Q: The target is a DUF4174 domain-containing protein from Parvibaculaceae, possibly one domain of it, and the binder is an 83-residue minibinder. Where do they meet?
Target sequence: MAQMEQFQWTYRPLVVIAQSDDEPALRDLHIVLRQSRDALADRDVLVVTVAGDDVTAWNPALDEAPDHSFDATRLRATYGQAGAAISIALVGKDGDIKDRGTVPGDIQDMMDLIDTMPMRQREIQAREREMERREEIENRMWGDESFGR
Starting binder: SLEELIEAVEEAKVEMLPRGPSPDEELNKKLRELGGMAFYWADKYEENPNDPEIAKKAEEIAKEFLEASKEYFRIMDEEEAKN

Here is the predicted structure of the unmutated complex.
């Protein structure tokens, strides 16, 4: 929990744990995550990867690595699972673990799970209300487009 | 009423979406944190409408978010006036 405080309420951390960066399952997972960038960004996911002693963070929305103070040992203790080549933990904006997985196919199930959450429903509704308001403005102005969409 | 505060939070978020972040990074961080908390406690309130401690927390967070949002809109209106 304390490690995630700087991201709490803003992001849903997706914590990926492998023994090393050479793990084939990790490479396969990262391919899926990159292909899923838009879906991850839409759901405020922050990808946190522990490989060996290294921790990296990836923000899909901005496609950048935010600063962090993560400690690999503490992340393994909190989110790791014994017996799997990789461990995947989905953490909610409230800091609670919402789902766990061990294979790249689990990513879609995790995105589907996020979509069932009441907070996600409110986020979707706010975006829909903004889009409807913007569409109404654009229709009245005929042919004029505003920034942000 | 608490329901009115929750609706005001949602409306403020709708108004913020197209305008993006302010130049005040600390305010932006505060708004993101309070905004997530406000939605969380609104959900808890809807699930437990007769729990006075949940209602109190939802009200506190909604008010904090709305107070911070006033500063956000003041700053963004000033930025638009420069254009």
């Amino acid at each position: 929990m304390a490690q995630m405080e700087q991201f709490q309420w803003t992001y849903r951390p997706l914590v990926v744990i492998a023994q090393s960066d050479d793990e084939p399952a990790l490479r396969d997972l990262h391919i899926v995550l990159r292909q899923s960038r838009d879906a991850l960004a839409d759901r405020d996911v922050l990808v946190v990867t522990v490989a060996g002693d290294d921790v990296t963070a990836w923000n899909p929305a901005l496609d950048e690595a935010p600063d962090h103070s993560f400690d690999a040992t503490r992340l393994r203790a909190t989110y790791g699972q014994a017996g799997a080549a990789i461990s995947i933990a989905l953490v909610g904006k409230d800091g609670d673990i919402k789902d766990r997985g061990t294979v790249p196919g689990d990513i879609q199930d995790m995105m589907d799970l996020i979509d069932t959450m009441p907070m996600r429903q409110r986020e979707i509704q706010a975006r829909e209300r903004e889009m409807e308001r913007r569409e109404e403005i654009e229709n009245r102005m005929w042919g004029d487009e505003s920034f942000g969409r | 009423s608490l329901e009115e505060l929750i609706e005001a939070v949602e409306e403020a978020k709708v108004e913020m979406l197209p305008r993006g972040p302010s130049p005040d990074e600390e305010l932006n961080k505060k708004l993101r944190e309070l905004g997530g908390m406000a939605f969380y406690w609104a959900d808890k309130y809807e699930e437990n409408p007769n729990d006075p401690e949940i209602a109190k927390k939802a009200e506190e967070i909604a008010k904090e978010f709305l107070e911070a949002s006033k500063e956000y809109f003041r700053i963004m209106d000033e930025e638009e006036a420069k254009n």

A: The site is mostly a target helical stretch from Pro118 to Ile137, rich in arginine, with loop residues Gln6, Gln8, Trp9, Thr10 and Asp94 beside it. Two binder helices cover it. In helix 1, Glu7, Glu10 and Glu11 pair with target arginines, while Val14, Leu17 and Pro18 lie against Ala126 to Glu130. In helix 2, Met37 and Tyr40 meet Trp9, Phe39 meets Met119, Arg122 and Glu123, and Asp43 and Glu46 pair with Arg122. Structures and effects alike are computed, not measured: each effect rests on how a prediction model scores the interface.

Q: The first mutant carries p.Pro18Val, late in helix 1. The proline touches the target's Glu130. What happens?

A: The substitution brings a predicted gain, and this mutant becomes the incumbent. Val18 touches Glu130 and Arg133, and its backbone hydrogen-bonds to Arg134, as does that of Leu17. Binder Glu15 now pairs with Arg133, though Val14 loses Glu130. A likely reason is that valine leaves the backbone freer to hydrogen-bond than proline's ring does.

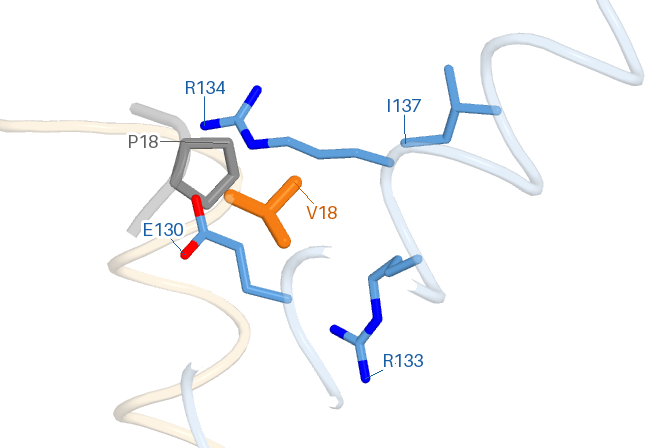
p.Pro18Val, with the old side chain gray, the new one orange, and the target's Glu130, Arg133, Arg134 and Ile137 blue. Only one of the repeated predictions is pictured each time, with dashes for its possible hydrogen bonds; the text goes by what most predictions agree on, which may be fewer bonds.

Q: Next come four substitutions together: p.Glu10Asp, p.Lys13Tyr, p.Met37Gln and p.Asp43Asn. Glu10 pairs with Arg122, Lys13 has no lasting contact, Met37 rests on Trp9, and Asp43 pairs with Arg122 and hydrogen-bonds to the backbone of Met119.

A: The set is favored by the calculation and is carried forward. Asp10 keeps the Arg122 salt bridge, Tyr13 reaches Ala126, and Gln37 stays on Trp9. Asn43 hydrogen-bonds to Arg122 and to the backbone of Pro118, while Phe39 loses Met119. Tyr13 perhaps helps by adding an aromatic contact where lysine had none, but the four changes can't be separated.

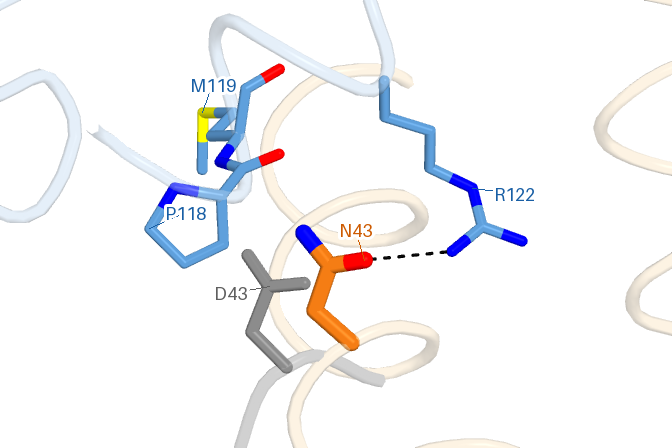
p.Asp43Asn beside the target's Pro118, Met119 and Arg122.

Q: On this incumbent, p.Glu47Met alters helix 2. Glu47 only grazes the target's Pro118. Does the swap matter?

A: The predicted effect is negative, so the incumbent stays. Met47 has no lasting contact. Losing a negative charge near an arginine-rich surface may contribute, but so slight a contact explains little.

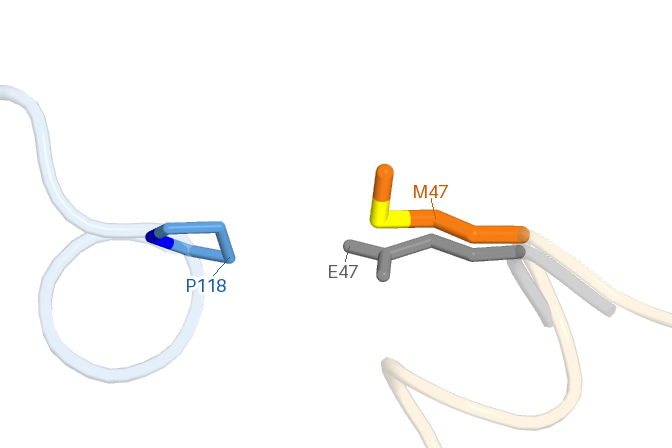
p.Glu47Met near the target's Pro118.

Q: p.Ala8Glu changes helix 1 at a position where alanine has no lasting contact with the target. What does the glutamate do?

A: This mutant is a better predicted binder and becomes the incumbent. Yet Glu8 has no lasting contact either, so the contacts don't explain the gain. A general attraction between its negative charge and the target's many arginines is possible.

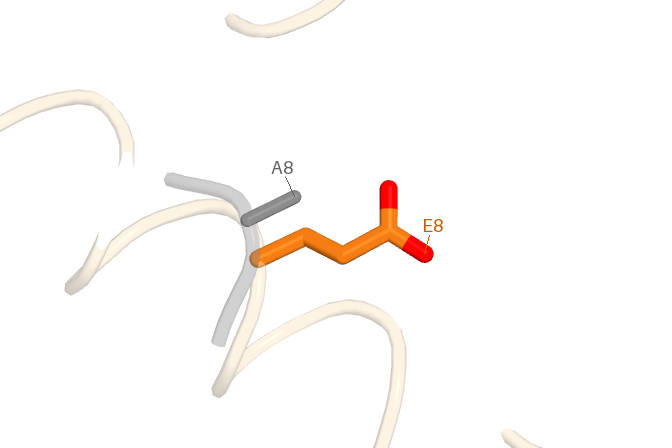
p.Ala8Glu, with no target residue close enough to be drawn.

Q: Now p.Tyr40Gln, in helix 2. The tyrosine lies against the target's Trp9, Asp94 and Met119.

A: Predicted binding is much weaker, and the incumbent is kept. The model no longer places the mutant reliably, so new contacts can't be read. Glutamine lacks the aromatic ring that tyrosine offers to Trp9 and Met119, which probably matters.

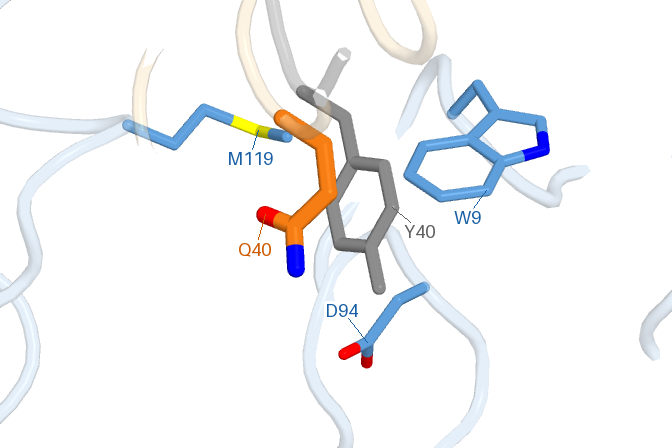
p.Tyr40Gln beside the target's Trp9, Asp94 and Met119.

Q: p.Val14Ile enlarges a helix 1 side chain that touches Ala126 and Arg129 by one carbon. Is that enough to register?

A: It is: the substitution is disfavored by the calculation, and the incumbent stands. Oddly, Ile14 keeps both contacts and adds Glu130, while binder Glu11 gains a salt bridge with Arg133. The contact list therefore doesn't explain the loss; the extra bulk may fit poorly.

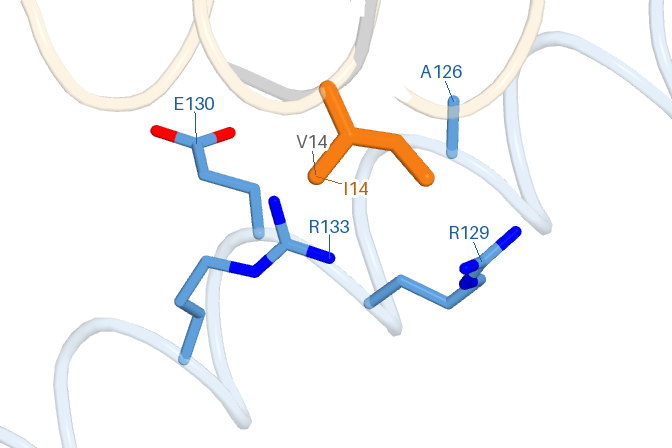
p.Val14Ile among the target's Ala126, Arg129, Glu130 and Arg133.

Q: p.Leu17Gln, also in helix 1, replaces a leucine that touches Ala126 and Glu130 and whose backbone hydrogen-bonds to Arg134.

A: A large predicted loss follows, and the mutant is dropped. Its placement is too uncertain for contacts to be read. Glutamine is about as long as leucine but polar, so it probably suits the contact with Ala126 less well.

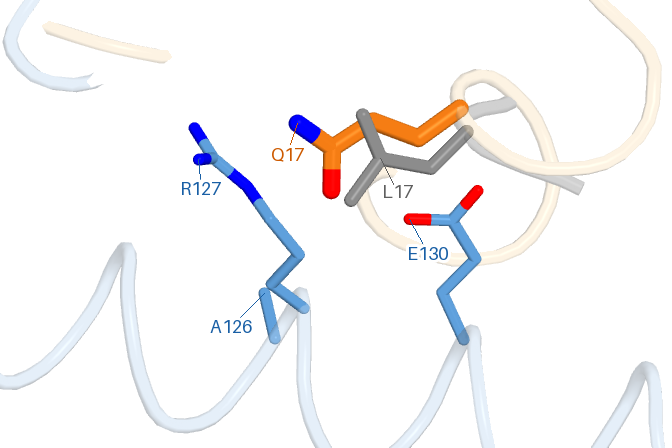
p.Leu17Gln, laid onto the incumbent's pose, with the target's Ala126, Arg127 and Glu130.

Q: At the same leucine, p.Leu17Glu brings in a negative charge, with target arginines nearby. Does it find one?

A: It does, forming a salt bridge with Arg127, yet this is a far poorer predicted binder and the incumbent remains. The leucine's own contacts go, Tyr13 leaves Ala126, and Glu15 loses its salt bridge with Arg133. Val14 trades Arg129 for Arg127 and Glu130. One new charge pair apparently doesn't repay the lost nonpolar contact.

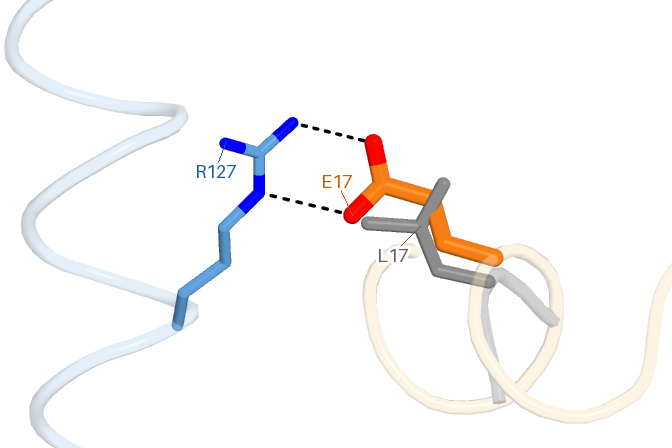
p.Leu17Glu near the target's Arg127, with the old binder laid onto the new pose.

Q: p.Phe39Leu keeps helix 2 nonpolar at a position where phenylalanine touches Arg122 and Glu123.

A: The predicted effect is strongly negative, and nothing carries forward. Leu39 still touches Arg122 but not Glu123. Leucine is smaller and has no aromatic ring, so it probably covers less of the target helix.

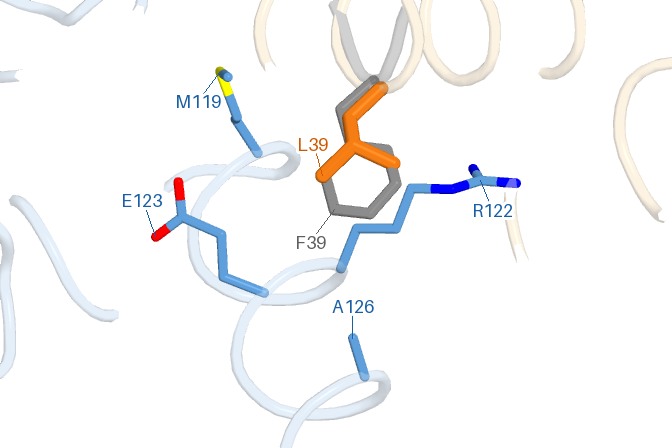
p.Phe39Leu by the target's Met119, Arg122, Glu123 and Ala126.

Q: Another group: p.Asp10Glu, p.Val14Phe, p.Leu17Arg and p.Phe39Asn. The old residues are Asp10, paired with Arg122; Val14, on Ala126 and Arg129; Leu17, on Ala126 and Glu130; and Phe39, on Arg122 and Glu123.

A: The calculation strongly disfavors the group, so the incumbent is unchanged. No dependable pose emerges, and no single substitution can be blamed. Placing a positive Arg17 among the target's arginines is one plausible problem.

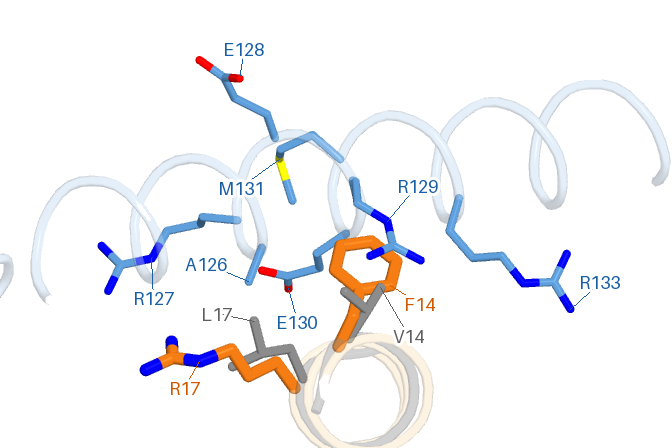
p.Leu17Arg and p.Val14Phe, laid onto the incumbent's pose, with target residues Ala126 to Met131 and Arg133.

Q: p.Ala42Lys puts a long, charged side chain in helix 2, where alanine just brushes the target's Arg122.

A: Predicted binding falls steeply, and the incumbent holds. The modelled placement can't be trusted, so the lysine's contacts are unknown. Two positive charges brought close together would repel, a likely reason here.

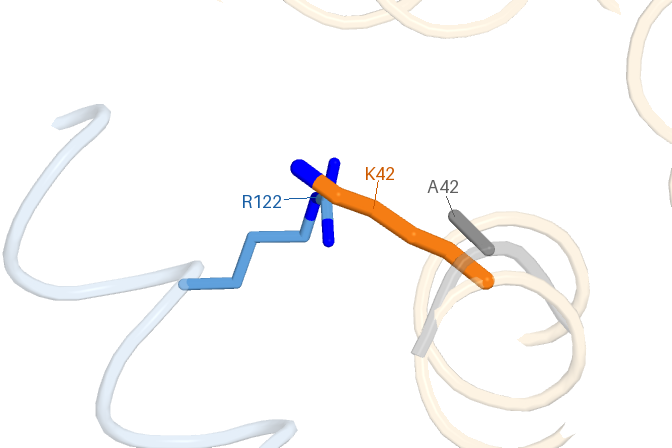
p.Ala42Lys, laid onto the incumbent's pose, near the target's Arg122.

Q: Four substitutions now add nonpolar side chains: p.Ile6Leu, p.Leu17Phe, p.Glu33Leu and p.Glu47Leu. Leu17 has the contacts already described. Ile6 lightly meets Arg122, Glu33 lightly meets Gln6, Gln8, Trp9 and Thr10, and Glu47 lightly meets Pro118.

A: Together they give a large predicted loss, and the group is set aside. The interface isn't confidently modelled, so the contacts can't apportion the damage. Removing two negative charges may hurt near so many arginines.

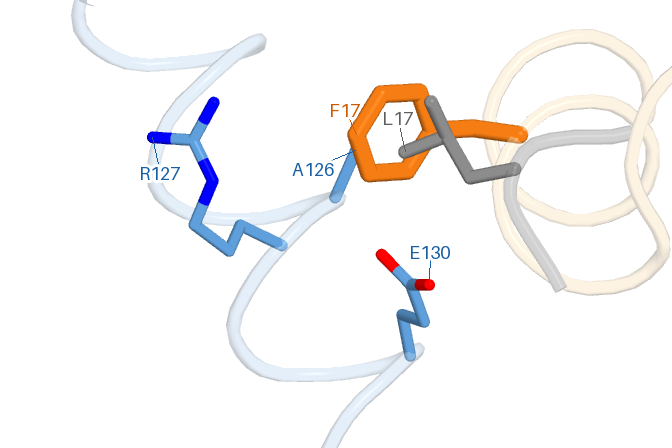
p.Leu17Phe beside the target's Ala126, Arg127 and Glu130.

Q: p.Leu17Val tests a smaller nonpolar side chain at the leucine on Ala126 and Glu130.

A: This mutant, too, is a much poorer predicted binder, and the incumbent stays. Its pose is unreliable. Valine is nonpolar but shorter, so it may not fill the leucine's space.

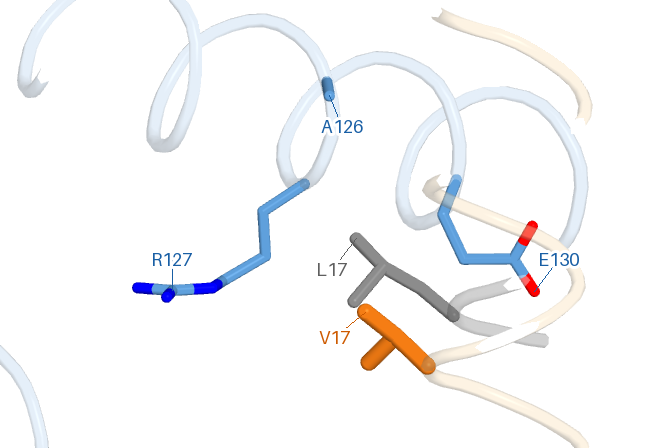
p.Leu17Val beside the target's Ala126, Arg127 and Glu130.

Q: p.Val14Met offers a longer, more flexible side chain where valine touches Ala126 and Arg129.

A: The loss is large by prediction, and the incumbent is retained. No trustworthy contacts can be listed. As with isoleucine here, added size is a possible cause.

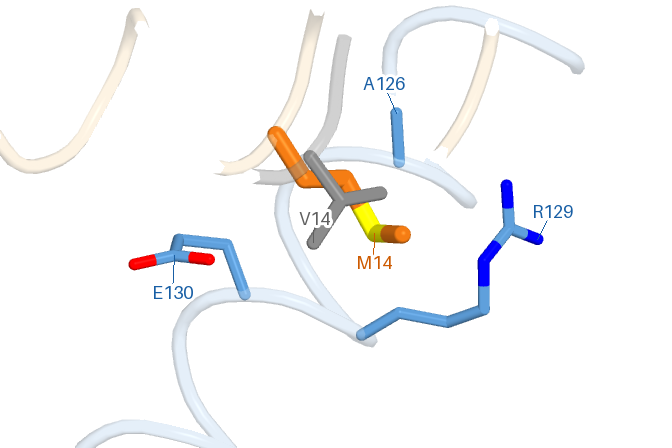
p.Val14Met with the target's Ala126, Arg129 and Glu130.

Q: p.Phe39Asp swaps the ring on Arg122 and Glu123 for a small negative side chain. Could it pair with Arg122?

A: Asp39 touches Arg122 but forms no salt bridge, and the substitution is heavily disfavored by the calculation. The incumbent continues. Contact with Glu123 goes, as do Arg32's with Thr10 and Asn43's hydrogen bond to the backbone of Pro118. Losing the large aromatic surface probably costs more than the charge returns.

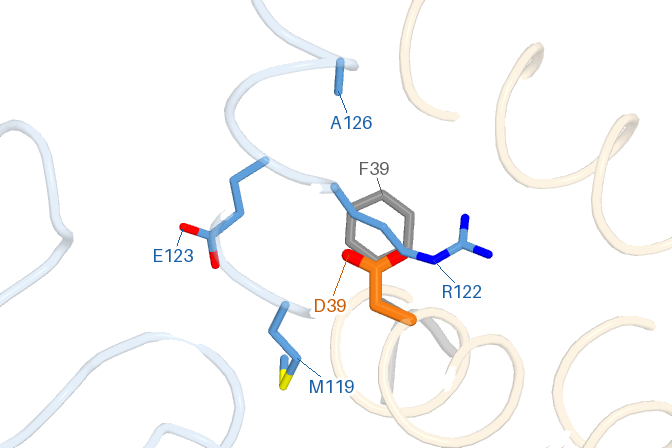
p.Phe39Asp by the target's Met119, Arg122, Glu123 and Ala126.

Q: One mutant combines p.Glu11Asp, p.Val14Glu, p.Gln37Leu and p.Asn43Lys. Glu11 lightly meets Arg129, Val14 touches Ala126 and Arg129, Gln37 lies on Trp9, and Asn43 hydrogen-bonds to Arg122 and to the backbone of Pro118.

A: Predicted binding is far weaker, leaving the incumbent in place. The pose is too doubtful to show what replaces those contacts. Lys43 would bring positive charge towards Arg122, a plausible contributor, but the four effects stay tangled.

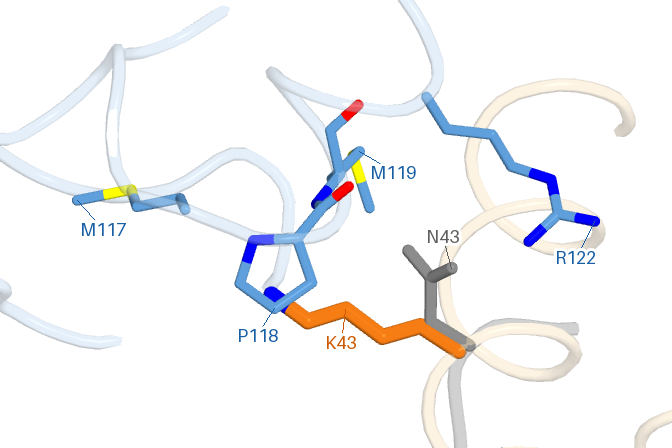
p.Asn43Lys, laid onto the incumbent's pose, with the target's Met117, Pro118, Met119 and Arg122.

Q: p.Glu46Arg reverses the charge of a helix 2 residue that pairs with the target's Arg122.

A: The predicted effect is negative, and large; the incumbent is not replaced. Arg46 has no lasting contact, and the whole pose shifts. Tyr13 moves from Ala126 to Arg122, Val14 gains Arg122 and Gln125, and Leu17 loses Glu130 and its backbone hydrogen bond to Arg134. Repulsion between like charges is the likely trigger.

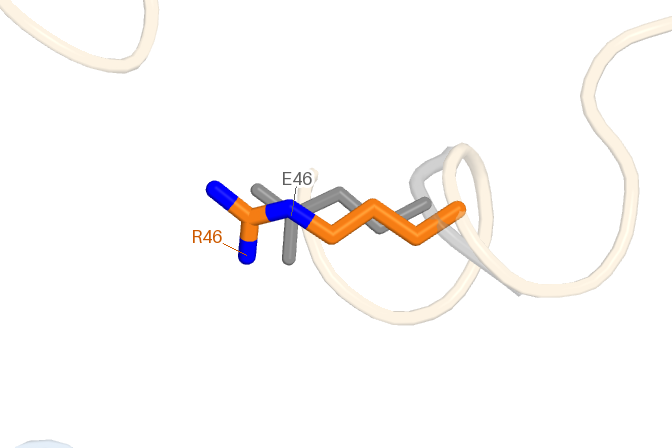
p.Glu46Arg, with the old binder laid onto the new pose and no target residue close enough to be drawn.

Q: Which design finishes as the best?

A: It is the p.Ala8Glu mutant, which also carries p.Pro18Val, p.Glu10Asp, p.Lys13Tyr, p.Met37Gln and p.Asp43Asn. It is a far better predicted binder than the start, with a confidently modelled interface.
Final binder: SLEELIEEVDEAYVEMLVRGPSPDEELNKKLRELGGQAFYWANKYEENPNDPEIAKKAEEIAKEFLEASKEYFRIMDEEEAKN

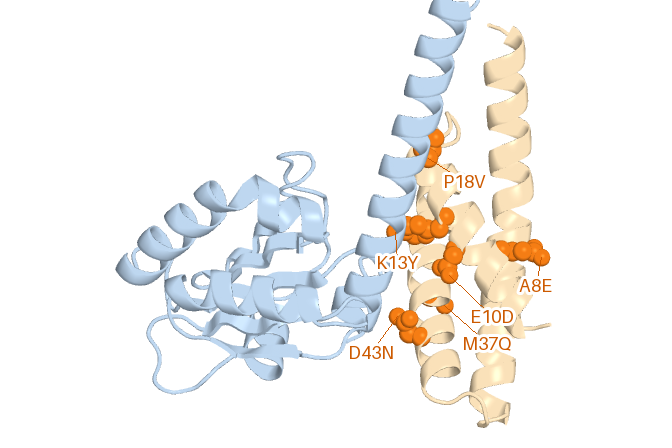
The whole final complex, target pale blue and binder pale orange, with the side chains that differ from the start as orange spheres.

Q: What, then, does this target want from a binder?

A: The predictions favor a nonpolar core framed by negative charge. Leucine at 17 is the firmest demand: glutamine, glutamate and valine each cost heavily alone, and phenylalanine and arginine appear only in losing groups. Position 14 favors valine over the larger isoleucine and methionine. In helix 2, aromatic side chains suit 39 and 40, where Phe39 covers Arg122 and Glu123 and Tyr40 meets Trp9, Asp94 and Met119.

Around that core, the arginines favor acids: Glu46 and Asp10 pair with Arg122, and Glu15 with Arg133. Glutamate is also favored at 8 and 47, though contacts explain little there. Valine at 18 is supported on its own, whereas Asp10, Tyr13, Gln37 and Asn43 are supported only as a set.

What to avoid is positive charge facing Arg122, as at 42 and 46, and probably at 43. Negative charge is no cure-all, since acids at 17 and 39 lose badly where nonpolar contact is needed.